Q: What surface of the target does the binder cover?

A: The target is an immunity 51 family protein from Acinetobacter, and the binder, an antibody Fv, covers two helical stretches and a loop between them. One stretch is largely acidic, while the other mixes charged and hydrophobic side chains. Binding effects and structures here come from computation, not from experimental measurement.

Q: Here are the sequences, numbered sequentially along each chain rather than by an antibody scheme.

Target: MSIDNFRQTIQPFFWVAHENSYSVCLTELNFKSEIIASRADEGFEGNGYDWAALASTYVDKQLPELVDTIKFDPEADMFCAYSKDAEALRKFIVLFRHALDKTEFMIEIFSYAELD

Starting Fv: VH: DVQLQESGPSLVKPSQTLSLTCSVTGDSISDGAWSWIRKFPGNRLEYMGYVTYSGSTYYNPSLKSRISITRDTSKNQYYLDLNSVTTEDTATYYCANGNLDYWGQGTLVTVSA VL: DIVLTQSPATLSVTPGNSVSLSCRASQSVHDLLHWYQQKSHESPRLLIKFAEERASGIPSRFSGSGSGTDFTLSINSVETEDFGMYFCQQGATQLYTFGGGTKLEIK

Here is the predicted structure of the unmutated complex.
């Protein structure tokens, strides 16, 4: 089976391999923007930091086995999650990407996020 | 090269607490989750739960508060306590990392009067 | 709980022949399905991760396929060292579950 199927399954996120680590990133930050917009009046703007708040809250609530393994390094225009453990990062992004199709569930998850 | 090894008693009486230690050695364990799995007679595998390096836990609901998984980061060890055991808890107990790609050798624990 | 149903329960094969082992999940596990081999008196050994990727050191005669609910482990040209138990495991939920296993034995 091809790496192409995995990379297609996680779009619009994209996978980057480095020498000793792996990243999964999002630059099209209007993807599923309704989730973060549910808290726009609290100052969430849909930037990379807001995406990291959503993703880290998702890990805390749904994938707590990964809390020490997945790290986040966002910028204003880019969400990024990374790990030295490719298998953990792949588990994270497959499940997170699938969860993003469940808007009401992810709005509830996002309700626990703290403004960064 | 991560190595895991279970230690503890091989015989426990009913109603007592089964206590096991997993000693972890090798190049690097700096984060992640650490698991316990058991295999019953008849080849049925059951995931019991994990503890993370930072101390978060998850337990199989079928074990209902009888289970506690803890760790001591200074000793590079983590532990299983299973309370109020019965003969149904007789199994081979394994420790493993979070991805379940490194397993200990397993230790048979018999629960018998 | 996600139930994994493995079939057949026992597979008898002459070395040199090829076999396929089935694992079916009660609901989608995406590609978060892994295969293990366990020989007598040994710990489980990871063979295939993420449905299709061989773990480090696993011979190329082992391959995996499937996604969602239907998964297959194939062993091309079985060798005598391959006899033992084979388990599938899903990692899509917090409670990992294992299939009941397929015993591969000499015919």

Each design is compared with the parent, the best one so far. What does heavy-chain D31→L, in CDR-H1, do?

A: Predicted affinity decreases sharply. The aspartate only grazes target D68 and T69, and with leucine the complex cannot be modelled reliably. Such faint contacts do not explain the loss.

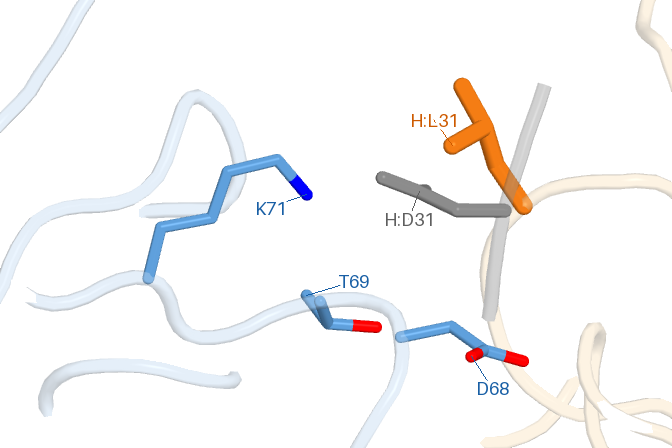
Heavy-chain D31→L overlaid on the parent's pose near target D68, T69 and K71, with the old side chain gray, the new one orange and target residues blue. In every panel, a dashed line is a polar contact in that particular model; the discussion ignores those that don't recur across predictions.

Q: What about heavy-chain N99→D, in CDR-H3?

A: This also brings a large decrease in predicted affinity. The asparagine hydrogen-bonds to D85 in the target's loop, whereas the aspartate version has no dependable pose. Trading a hydrogen-bond donor for a negative charge beside target D85 and E87 probably causes repulsion.

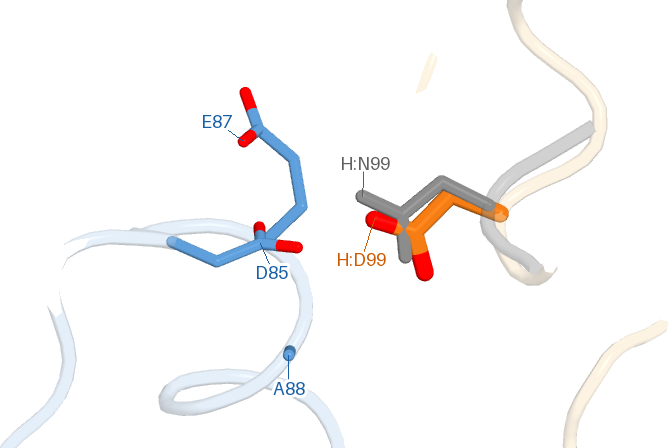
Heavy-chain N99→D overlaid on the parent's pose, with target D85, E87 and A88.

Q: And heavy-chain N99→Y?

A: Predicted affinity again decreases steeply. Tyrosine rests against target L66, D85 and A88 but gives up the hydrogen bond to D85. The added packing apparently cannot make up for that bond.

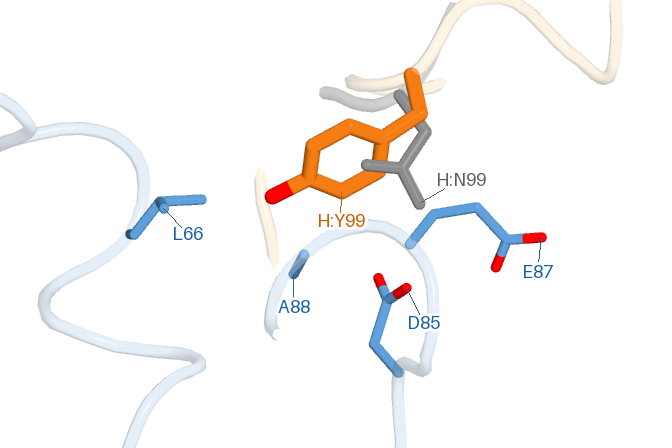
Heavy-chain N99→Y with target L66, D85, E87 and A88.

Q: How does heavy-chain T52→I, in CDR-H2, fare?

A: Predicted affinity is about the same, so the parent stays. Isoleucine lies against target E65 as threonine does, but has no hydroxyl to bond with target D68. Heavy-chain S54 loses its hydrogen bonds to D68 too, suggesting that these bonds contribute little here.

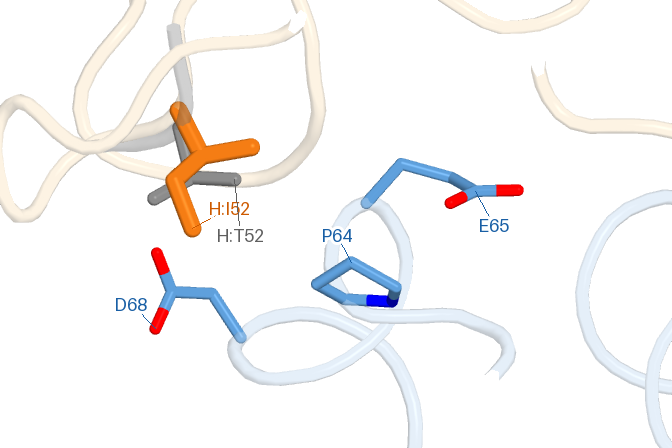
Heavy-chain T52→I with target P64, E65 and D68.

Q: What follows from light-chain E52→I, in CDR-L2?

A: There is no real change in predicted affinity, and the replacement is not kept. Glutamate brushes target M1 and S2, while isoleucine settles against S2. This contact at the target's N-terminus seems peripheral.

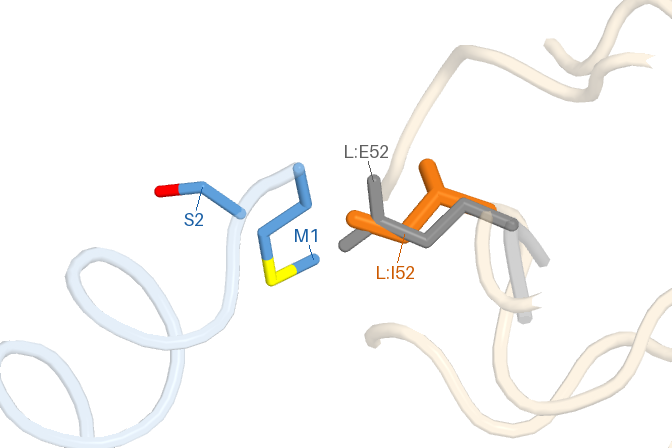
Light-chain E52→I with target M1 and S2.

Q: Suppose heavy-chain A33→G and Y53→W are combined with light-chain F50→L and Y96→W.

A: Together they decrease predicted affinity greatly. In the parent, heavy-chain A33 touches target E65, and the heavy-chain Y53 backbone hydrogen-bonds to target D68. Light-chain F50 lies against target E87 and R90, and light-chain Y96 hydrogen-bonds to target K91. No trustworthy pose emerges for the new design, and the blame cannot be assigned to one replacement.

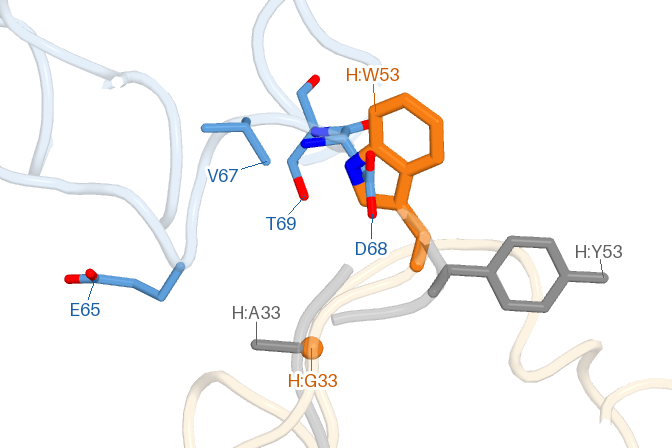
Heavy-chain Y53→W and A33→G overlaid on the parent's pose, with target E65, V67, D68 and T69.

Q: What does heavy-chain A33→Y, in CDR-H1, do by itself?

A: Predicted affinity increases, and this design becomes the parent. Alanine reaches only target E65, while tyrosine covers both E65 and L66. The ring probably fills space that the methyl group leaves empty.

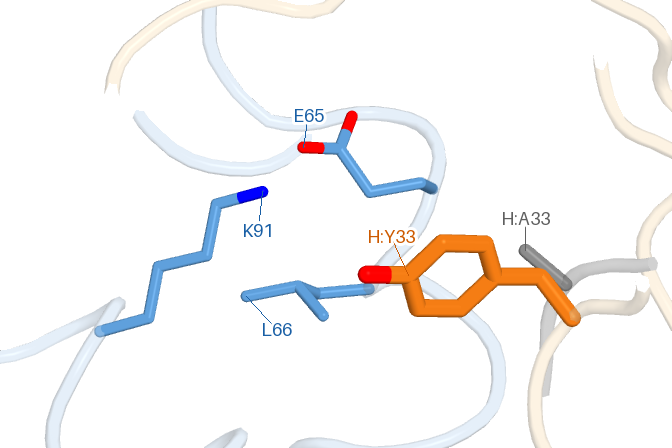
Heavy-chain A33→Y with target E65, L66 and K91.

Q: And light-chain Y96→S, in CDR-L3?

A: The result is a large decrease in predicted affinity. Tyrosine hydrogen-bonds to target K91, but the much shorter serine makes no lasting contact. The pose shifts, heavy-chain Y33 leaves target L66, and heavy-chain Y50 loses its hydrogen bonds to target E65. The tyrosine may therefore help seat both chains.

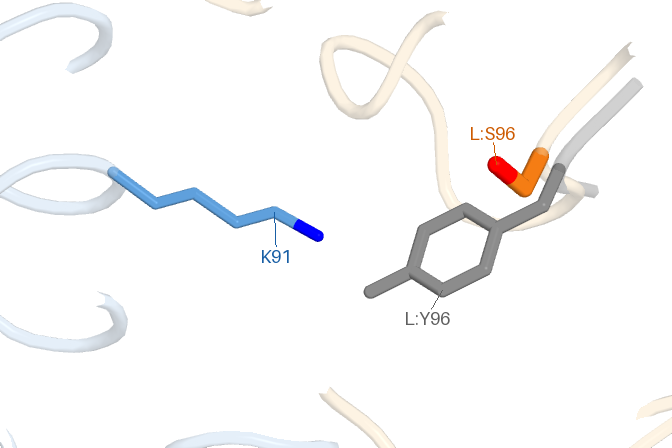
Light-chain Y96→S with target K91.

Q: What happens with heavy-chain D31→Y and N99→H plus light-chain H30→Y and E53→Q?

A: Predicted affinity increases, and all four pass into the new parent. Heavy-chain Y31 lies against target T69 and K84, where aspartate only skimmed D68. Heavy-chain H99 keeps the hydrogen bond to target D85, unlike tyrosine at that position, and adds packing on D85, E87 and A88. Light-chain Y30 extends its position's contact with target V94 and H98 to the hydrophobic L95.

In exchange, light-chain Q53 gives up the salt bridge to target R90. Heavy-chain Y33 loses target L66, heavy-chain T52 loses target E65, and heavy-chain Y50 loses its bond to the E65 backbone. Broader packing plausibly outweighs these losses, though no single replacement can be credited.

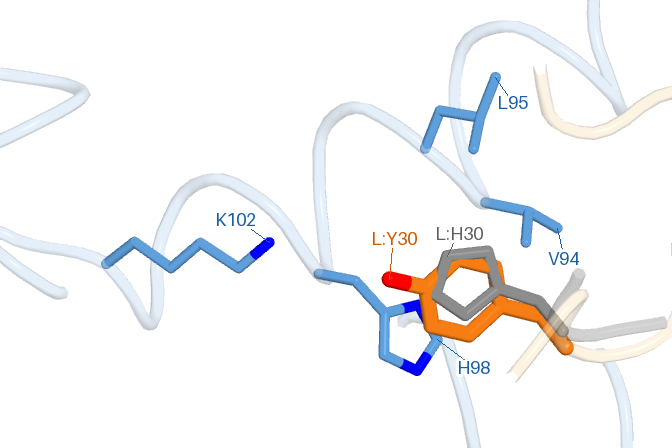
Light-chain H30→Y with target V94, L95, H98 and K102.

Q: How does light-chain F50→L, in CDR-L2, do alone?

A: It decreases predicted affinity. Phenylalanine spans target E87 and R90, but leucine reaches only R90. The salt bridge from light-chain K49 to target E87 also goes, as does the contact of light-chain L32 with target V94, although the light-chain G91 backbone gains a hydrogen bond to target K91. A broad, flat ring seems to suit these long charged side chains better.

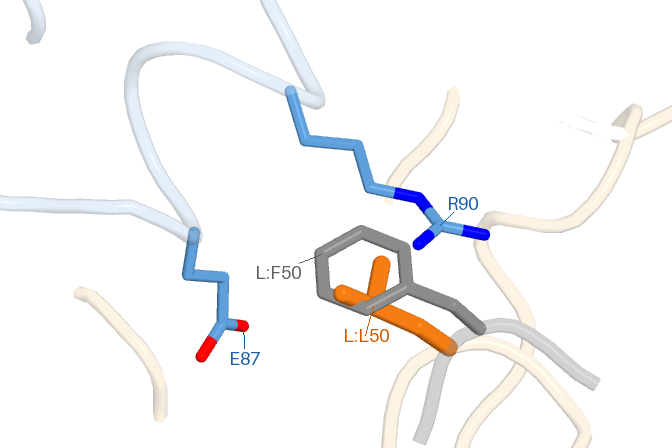
Light-chain F50→L with target E87 and R90.

Q: What about heavy-chain Y50→L, in CDR-H2?

A: Here too, predicted affinity decreases. Leucine still touches target E65 but cannot hydrogen-bond to it as tyrosine does. Heavy-chain S54 gains a bond to target D68 and light-chain K49 packs against target E87, yet these apparently do not compensate.

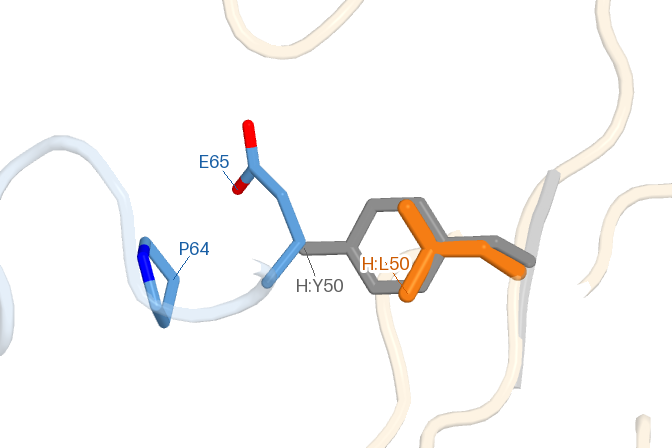
Heavy-chain Y50→L with target P64 and E65.

Q: Consider heavy-chain G32→N and D101→F with light-chain Y30→F and Y96→F.

A: Predicted affinity decreases heavily. In the parent, heavy-chain G32 grazes target T69, heavy-chain D101 sits near the like-charged target E87, and light-chain Y30 covers target V94, L95 and H98. The new design cannot be placed with any certainty. Removing the hydroxyl that links light-chain Y96 to target K91 is one possible cause, but it is not isolated.

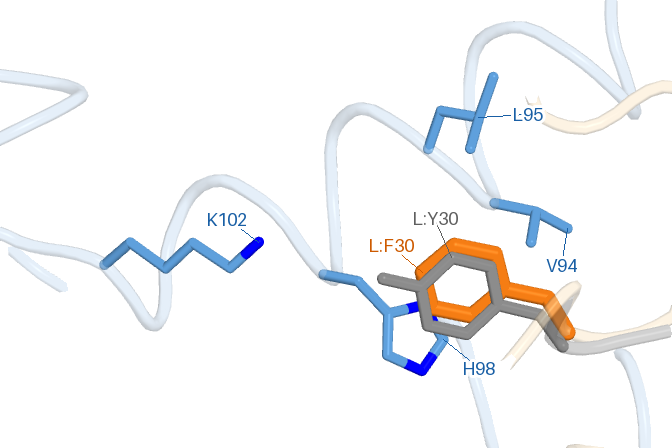
Light-chain Y30→F overlaid on the parent's pose, with target V94, L95, H98 and K102.

Q: And heavy-chain Y31→G and Y33→H with light-chain F50→I and G91→L?

A: This set produces a steep decrease in predicted affinity. Heavy-chain G31 loses the packing on target T69 and K84, and light-chain I50 keeps target R90 but loses E87. Heavy-chain H33 still touches target E65, and light-chain L91 turns a faint contact with target K91 into a backbone hydrogen bond. Heavy-chain H99 gains a bond to target E87 but leaves A88. The lost aromatic packing may be responsible, though the effects cannot be separated.

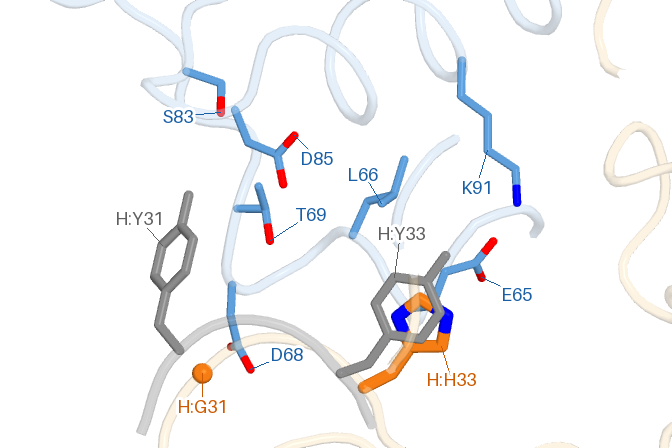
Heavy-chain Y31→G and Y33→H with target E65, L66, D68, T69, S83, D85 and K91.

Q: What comes of heavy-chain Y31→W, S54→G and D101→G with light-chain D31→E?

A: Predicted affinity is essentially unchanged, so none is carried forward. Heavy-chain W31 keeps target T69 and trades K84 for D85. Heavy-chain G54 just brushes target D68, where serine had no stable contact, and heavy-chain G101 removes the like charge near target E87. Light-chain E31 preserves the salt bridge to target R90 and adds contact with V94. Light-chain Q53 gains a bond to R90, and light-chain K49 packs against E87. These replacements may each be neutral or may offset one another.

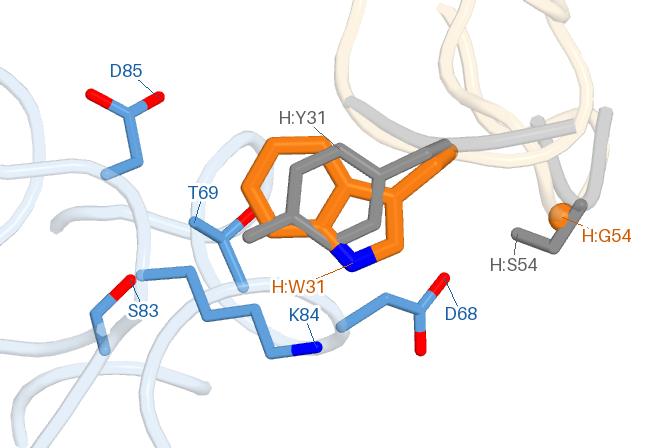
Heavy-chain Y31→W and S54→G with target D68, T69, S83, K84 and D85.

Q: What does heavy-chain Y53→A, in CDR-H2, do?

A: Predicted affinity increases, making this the parent. Tyrosine presses against target D68, whereas alanine has no persistent contact, and neighbouring heavy-chain S54 now hydrogen-bonds to D68. Removing the ring may let the loop settle better. The bond alone is an incomplete explanation, since it has come and gone in other designs without tracking the outcome.

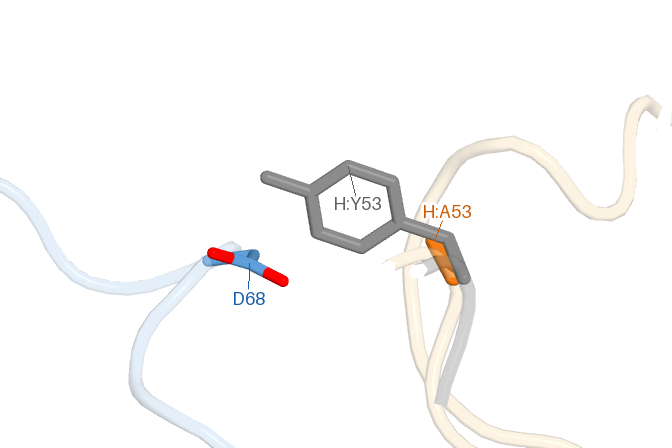
Heavy-chain Y53→A with target D68.

Q: Which design is best overall?

A: That last one, whose predicted affinity is far higher than the starting design's and whose interface is modelled with confidence. It carries heavy-chain D31→Y, A33→Y, Y53→A and N99→H, with light-chain H30→Y and E53→Q.

Final Fv: VH: DVQLQESGPSLVKPSQTLSLTCSVTGDSISYGYWSWIRKFPGNRLEYMGYVTASGSTYYNPSLKSRISITRDTSKNQYYLDLNSVTTEDTATYYCANGHLDYWGQGTLVTVSA VL: DIVLTQSPATLSVTPGNSVSLSCRASQSVYDLLHWYQQKSHESPRLLIKFAEQRASGIPSRFSGSGSGTDFTLSINSVETEDFGMYFCQQGATQLYTFGGGTKLEIK

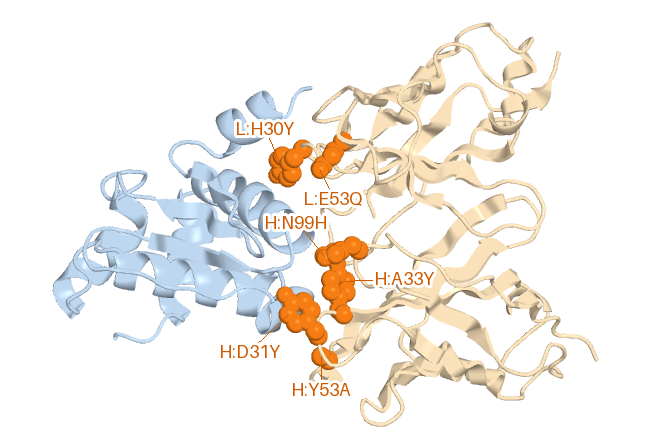
The whole final complex, with the target pale blue, the binder pale orange and side chains that differ from the start as orange spheres.

Q: What does this target want from a binder?

A: The predictions favor aromatic side chains, often ones that can also hydrogen-bond. Around target E65, they favor tyrosine at heavy-chain 33 for packing and at heavy-chain 50 for bonding. On the other helix, they favor light-chain Y96 reaching target K91 and light-chain F50 spanning target E87 and R90. Light-chain D31 and K49 supply salt bridges to R90 and E87, though neither is tested alone.

With support only from combined replacements, they also favor a large ring at heavy-chain 31 by target T69, tyrosine at light-chain 30 over target V94, L95 and H98, and histidine at heavy-chain 99 bonding to target D85. Beside target D68, alanine is preferred to tyrosine at heavy-chain 53.

They argue against aspartate or tyrosine at heavy-chain 99, leucine at heavy-chain 31 or at position 50 of either chain, and shortening light-chain Y96 to serine.